Student: A phenylalanine stands out on a helix of our target, a bacterial DUF4440 domain-containing protein, with charged residues close by.

The target sequence is: MQQSEPSPADVAVLIALEEAMWRAETRFDPKFMQQHLAADFIELGRSGRRYSRAQCLAAPPQTIGCRLPLSNLELRLLDADTAQLLYDSIVTRETGELEYTHRSSLWTRTANGWVMRFHQGTPFVPDELNA

The starting minibinder, 92 residues long, is: MSILLMILVVIYLLGRRDKIEPKVVIETMESILKVIEKKSPELAGYLRRTIKAFKAGDKEKALKEANEMLEVGAKRDREKYAREKKGGKKNQ

The predicted pose of the binder on its target:
Amino acid sequence: MQQSEPSPADVAVLIALEEAMWRAETRFDPKFMQQHLAADFIELGRSGRRYSRAQCLAAPPQTIGCRLPLSNLELRLLDADTAQLLYDSIVTRETGELEYTHRSSLWTRTANGWVMRFHQGTPFVPDELNA
Amino acid sequence: MSILLMILVVIYLLGRRDKIEPKVVIETMESILKVIEKKSPELAGYLRRTIKAFKAGDKEKALKEANEMLEVGAKRDREKYAREKKGGKKNQ
């Protein structure tokens, strides 16, 4: 199977969509989320909990203290209609403490645009904090 | 492409200006403007000011206008969704 480089248009849309999941204005917009979460969407959260699409849609609006643009972002086309985004989220907790998570998202192209099918977070401690 | 996604693409382009030719950024924003003009004069106003600020080299103002555009667009989406959800049940 031949893998091609993503088009500039796909890069712009996919990164904009991923970052939209970290903006309160779009993350808690019901129509936006219904449009951009796949019917079979699953999240494995940084806590180790599994979340369904319905649970993600039902999450109450709240402040998202995530640094944007997303850090260390890499986009990989797995095939013409399947993309993976890898990045690090840096979230400021209410305590002021910074929360670091490796993130992976899978997106698929549909007739109605890209939808997220899978998201996973894995907590980590950056090297400079361990030094 | 939804209105919100178009706004998000504008914000993306403004944040990646060093990697994208200014001419391409402007042309893309003007193409988006033609679509948004047909749907919302208010949102079109924000985008026109974004384009004007970008052309003037005022990066801070361009981002400010685009972020305000997102807030307004998201609010309109939430209000429309709330009206559609209540359409089968009157609640005042």

How do they meet?

Tutor: That phenylalanine is target F32, and binder helix 1 lays leucines against it, while helix 4 runs past target E25, D29 and K31. All structures and binding effects here are computed predictions, not experimental measurements. Swaps are always in the binder, and each trial is compared with the parent sequence, the best design so far.

Student: Take R17S/E71R. Binder R17, in a loop, has no stable contact, and E71 on helix 4 lies against target E25.

Tutor: The pair ranks higher and becomes the parent sequence. R71 only grazes E25. Relief of repulsion between two acids is plausible, though neither swap is tested alone.

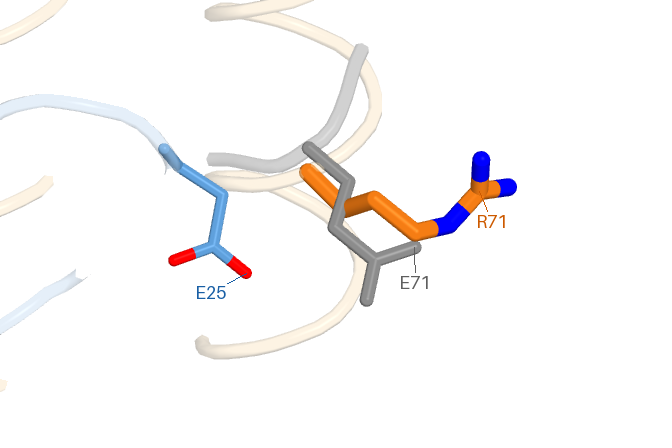
E71R beside target E25, with the old side chain gray, the new one orange and target residues blue. Dashes in these pictures mark polar contacts in a single prediction; the text counts only contacts that most of the models share.

Student: What about L70E? This helix 4 leucine also rests on target E25.

Tutor: Computed binding goes down. E70 forms a salt bridge with target R23, but binder L4 leaves target F32. Placing an acid against E25 may cost more than the bridge returns.

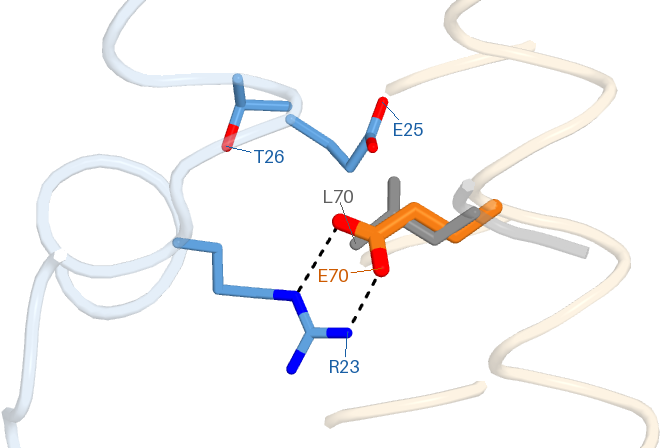
L70E with target R23, E25 and T26.

Student: On helix 1, Y12 covers target A12 and I15. How does Y12K fare?

Tutor: It is predicted to be severely damaging. K12 keeps I15 and pairs with target E19, while binder R16 loses its own bridge to E19. Lysine probably sacrifices the ring's broad packing merely to compete with a neighbor.

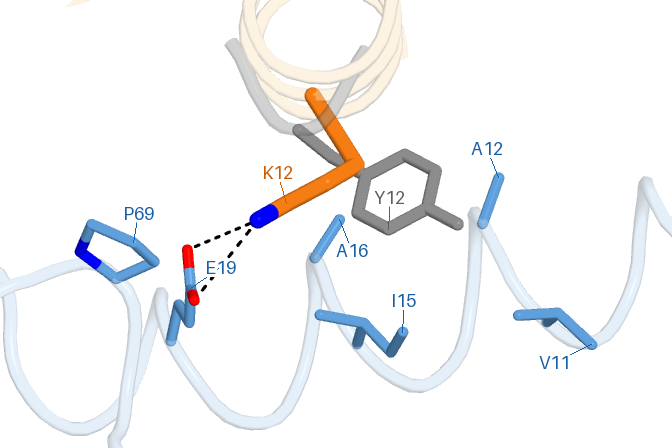
Y12K among target A12, I15, A16 and E19.

Student: And I26L/Y81E? I26 on helix 2 has no lasting target contact; Y81 on helix 4 touches target P30 and hydrogen-bonds to Q34.

Tutor: The combination is predicted to be neutral, so the parent sequence stays. L26 remains off the interface, and E81 gives up the tyrosine's contacts and sits near target D29. Those contacts seem dispensable.

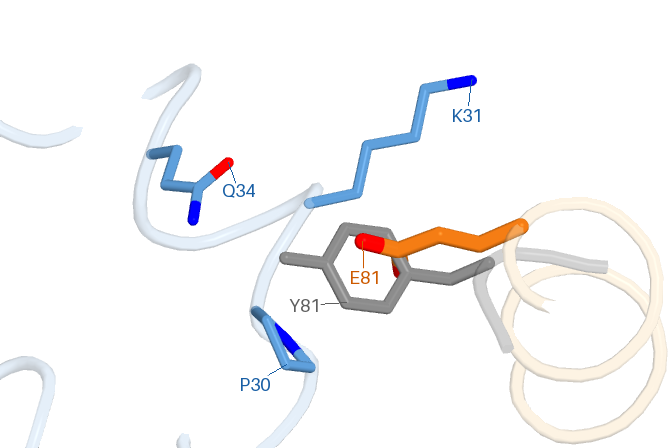
Y81E with target P30, K31 and Q34.

Student: R16M/A74I changes the helix 1 arginine paired with target E19 and the helix 4 alanine against target E25. What happens?

Tutor: It ranks far lower. M16 holds no contact, and although I74 still meets E25, binder L8 and Y81 lose target F32 and P30, respectively. The missing salt bridge, added bulk at 74, or both could be responsible.

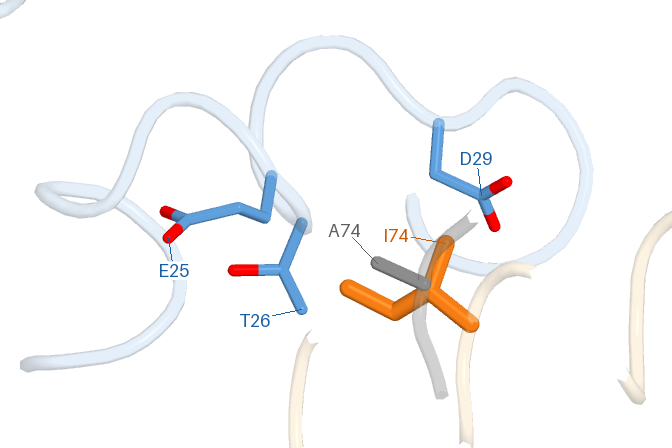
A74I with target E25, T26 and D29.

Student: What of R16F/R71L, starting from that same E19 bridge and R71's faint contact with target E25?

Tutor: This design is predicted to bind more weakly. F16 lies on target I15 and P69, and L71 on E25. Nonpolar contacts may be a poor exchange for positive charges near these acids, but the swaps' effects cannot be separated.

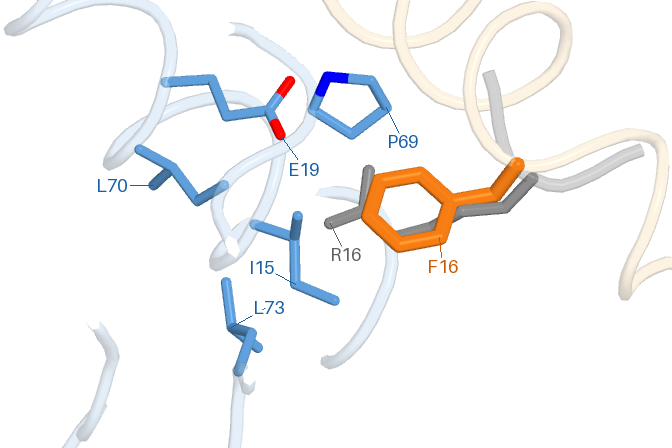
R16F with target I15, E19 and P69.

Student: Consider L5Y/A74G. L5 on helix 1 sits against target V13 and L17, and A74 against target E25.

Tutor: Computed binding goes down sharply. The binder cannot be placed reliably, so there are no contacts to interpret. Tyrosine might crowd the patch, or glycine might loosen helix 4.

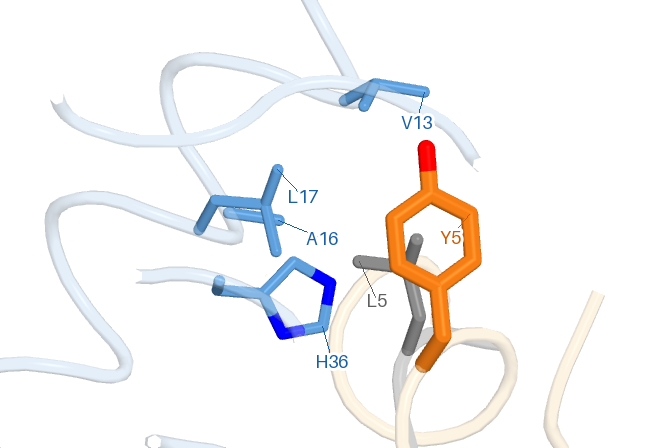
L5Y with target V13, A16, L17 and H36.

Student: How about L70F, at the leucine touching target E25?

Tutor: It is predicted to be strongly deleterious. F70 reaches target R23, E25 and T26, while binder L8 loses T26. The ring may intrude on helix 1's seating, so extra contacts need not help.

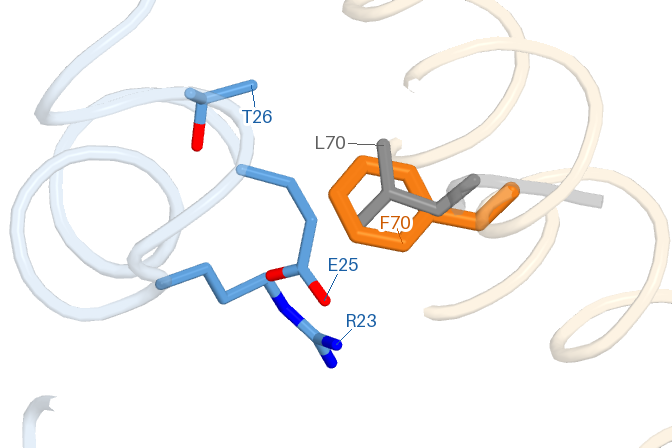
L70F with target R23, E25 and T26.

Student: And A74Y/Y81V, where alanine meets target E25 and tyrosine meets target P30 and Q34?

Tutor: That ranks much lower. Y74 hydrogen-bonds to the E25 backbone and touches target D29, and V81 meets target K31. However, binder L4 and L8 both lose target F32. Bulk at 74 may shift the binder, as A74I also suggests, though neither is isolated.

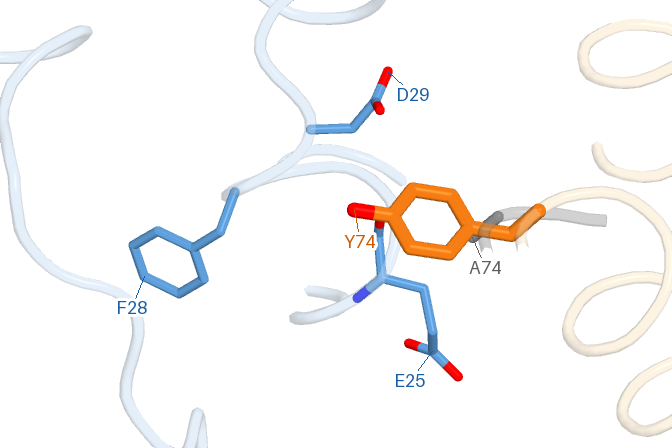
A74Y with target E25, F28 and D29.

Student: K80 on helix 4 lies near target K31. What does K80E do?

Tutor: It is predicted to be beneficial and joins the parent sequence. E80 hardly contacts K31, so the gain likely comes from removing repulsion between the lysines.

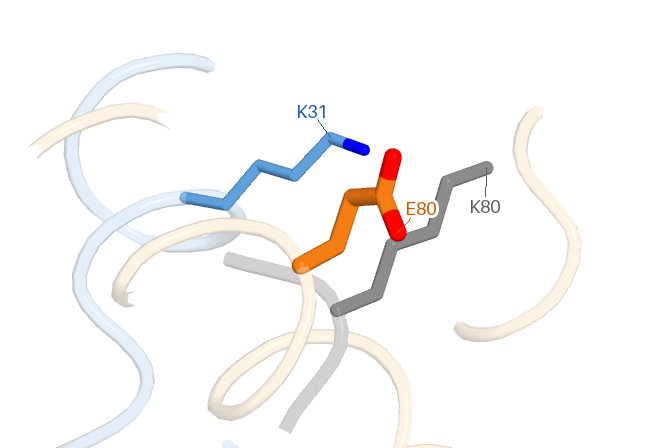
K80E beside target K31.

Student: What about Y81E alone, replacing the ring that meets target P30 and Q34?

Tutor: Computed binding is essentially unchanged, and the swap is not kept. E81 rests on target K31 and hydrogen-bonds to its backbone, but approaches the acidic target D29. These effects may cancel, or the position may matter little.

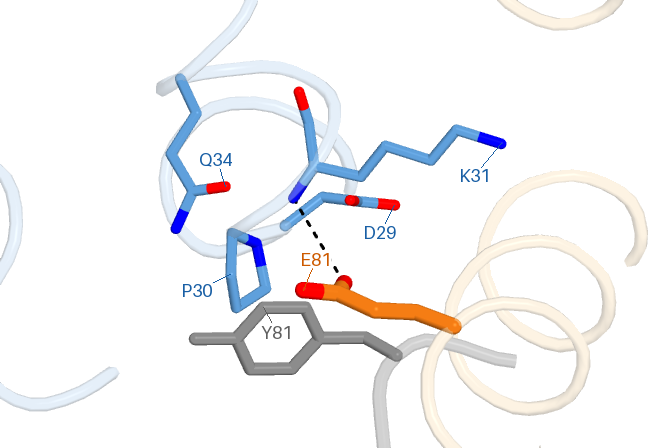
Y81E with target D29, P30, K31 and Q34.

Student: And L5I, at the leucine against target V13 and L17?

Tutor: The variant ranks lower. I5 leaves both for target H36. Since the isomers are similarly nonpolar, shape is the likely cause: isoleucine branches closer to the backbone.

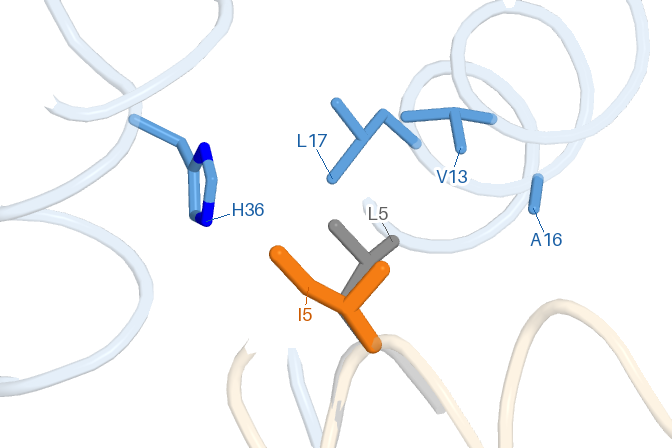
L5I with target V13, L17 and H36.

Student: I11 on helix 1 just brushes target R23. How does I11L fare?

Tutor: It is predicted to bind more tightly and is carried forward. L11 settles against R23, and binder Y12 gains target A16. Leucine's more distant branch probably reaches the arginine's hydrocarbon stem better.

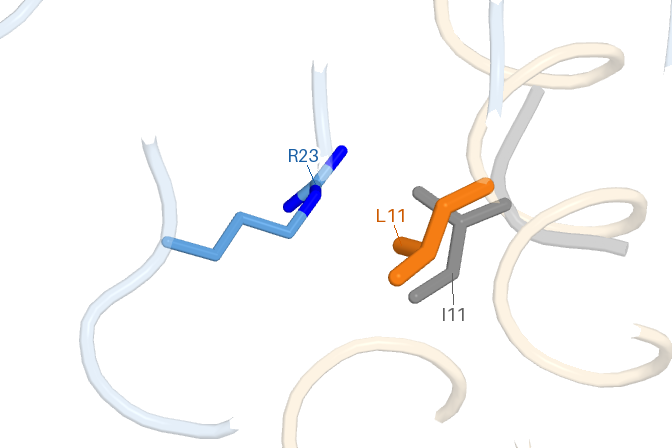
I11L beside target R23.

Student: Take G15Q/D77S. G15 on helix 1 skims target P69, while D77 on helix 4 touches target K31 and the like-charged D29.

Tutor: Together they are predicted to be neutral and are not adopted. Q15 hydrogen-bonds to target R23 and S77 to D29, but binder Y12 loses target A16. Exposed hydrogen bonds may add little because they replace bonds to water.

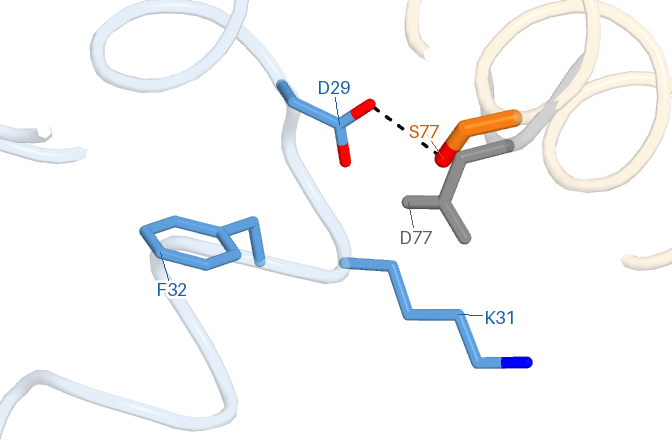
D77S with target D29, K31 and F32.

Student: What about L5S/L8W? L5 contacts target V13 and L17, and L8, a turn along, lies among target A20, T26 and F32.

Tutor: They are predicted to be highly damaging, and no dependable bound arrangement emerges. Serine may leave a nonpolar patch uncovered and tryptophan may overfill its space, but no contacts are available to confirm either idea.

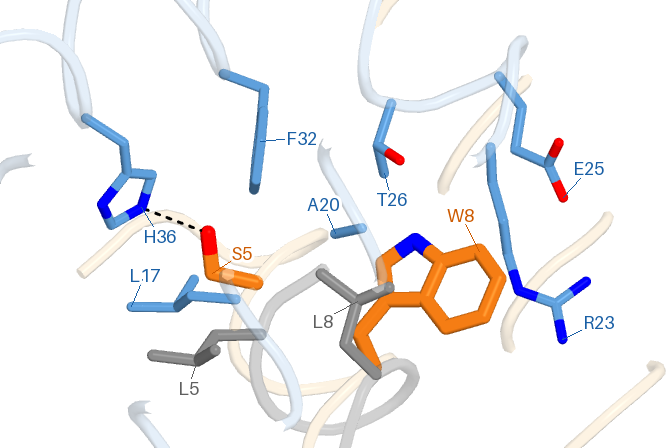
L5S/L8W with target L17, A20, T26 and F32.

Student: Binder Y81 now touches target P30, K31 and Q34. What follows from Y81S?

Tutor: It is predicted to be tolerated, ranking about level, so the parent sequence keeps tyrosine. S81 scarcely reaches K31, which forms a salt bridge with binder D77. Again the ring appears optional.

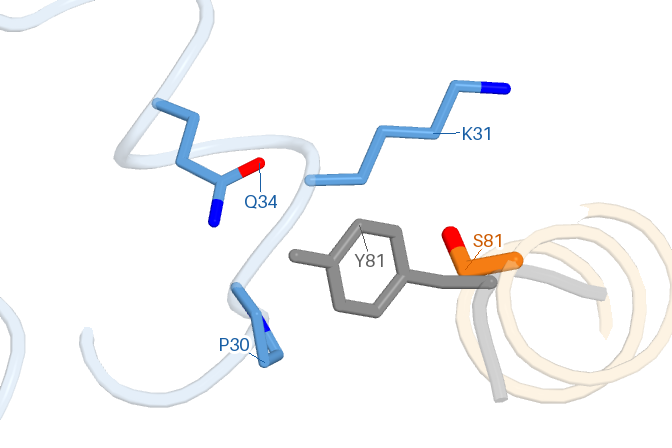
Y81S with target P30, K31 and Q34.

Student: And L11I/Y81S, changing that same tyrosine and the leucine on target R23?

Tutor: Computed binding goes down. I11 only brushes R23, binder Y12 loses target A16, and S81 behaves as before. Because Y81S alone is neutral, the loss points to position 11.

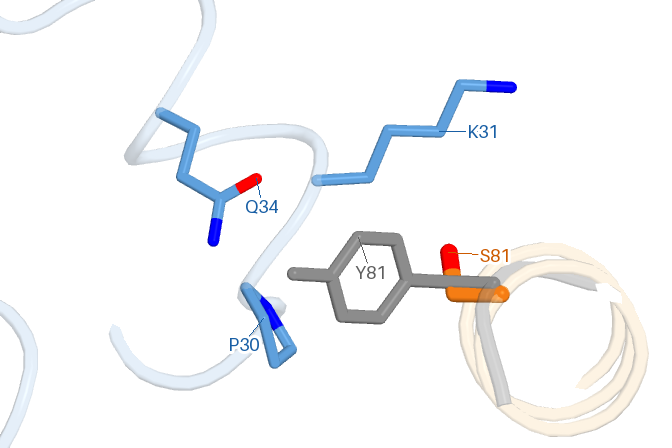
Y81S, from L11I/Y81S, with target P30, K31 and Q34.

Student: Which design ranks highest overall?

Tutor: The one carrying I11L/R17S/E71R/K80E. It ranks far higher than the start, and its interface is predicted with confidence.

Its sequence is: MSILLMILVVLYLLGRSDKIEPKVVIETMESILKVIEKKSPELAGYLRRTIKAFKAGDKEKALKEANEMLRVGAKRDREEYAREKKGGKKNQ

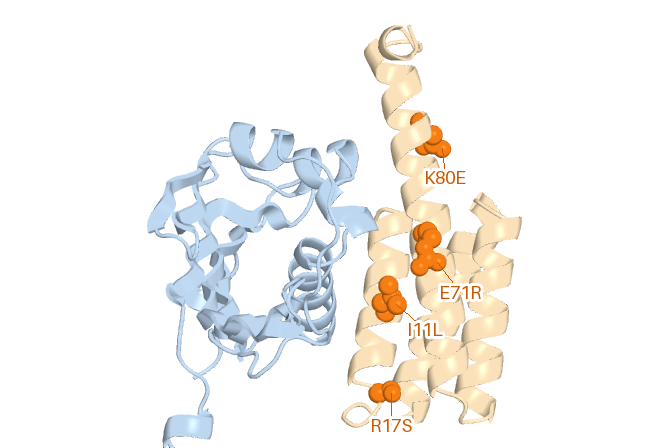
The final complex, with the target pale blue, the binder pale orange and side chains that differ from the start as orange spheres.

Student: So what does this target want from a binder?

Tutor: The predictions favor a closely fitted nonpolar face on helix 1: L4 and L8 on target F32, L5 on target V13 and L17, and L11 on target R23. Leucine is preferred over isoleucine at both 5 and 11. They also favor tyrosine over lysine at 12, covering target A12, I15 and A16, and probably arginine at 16 to pair with target E19.

On helix 4, they favor leucine at 70 and, judging from paired swaps, alanine at 74, while position 81 accepts glutamate or serine as well as tyrosine. They disfavor an acid or a bulky ring at 70, and like charges facing each other: lysine at 80 opposite target K31 and, less certainly, glutamate at 71 opposite target E25.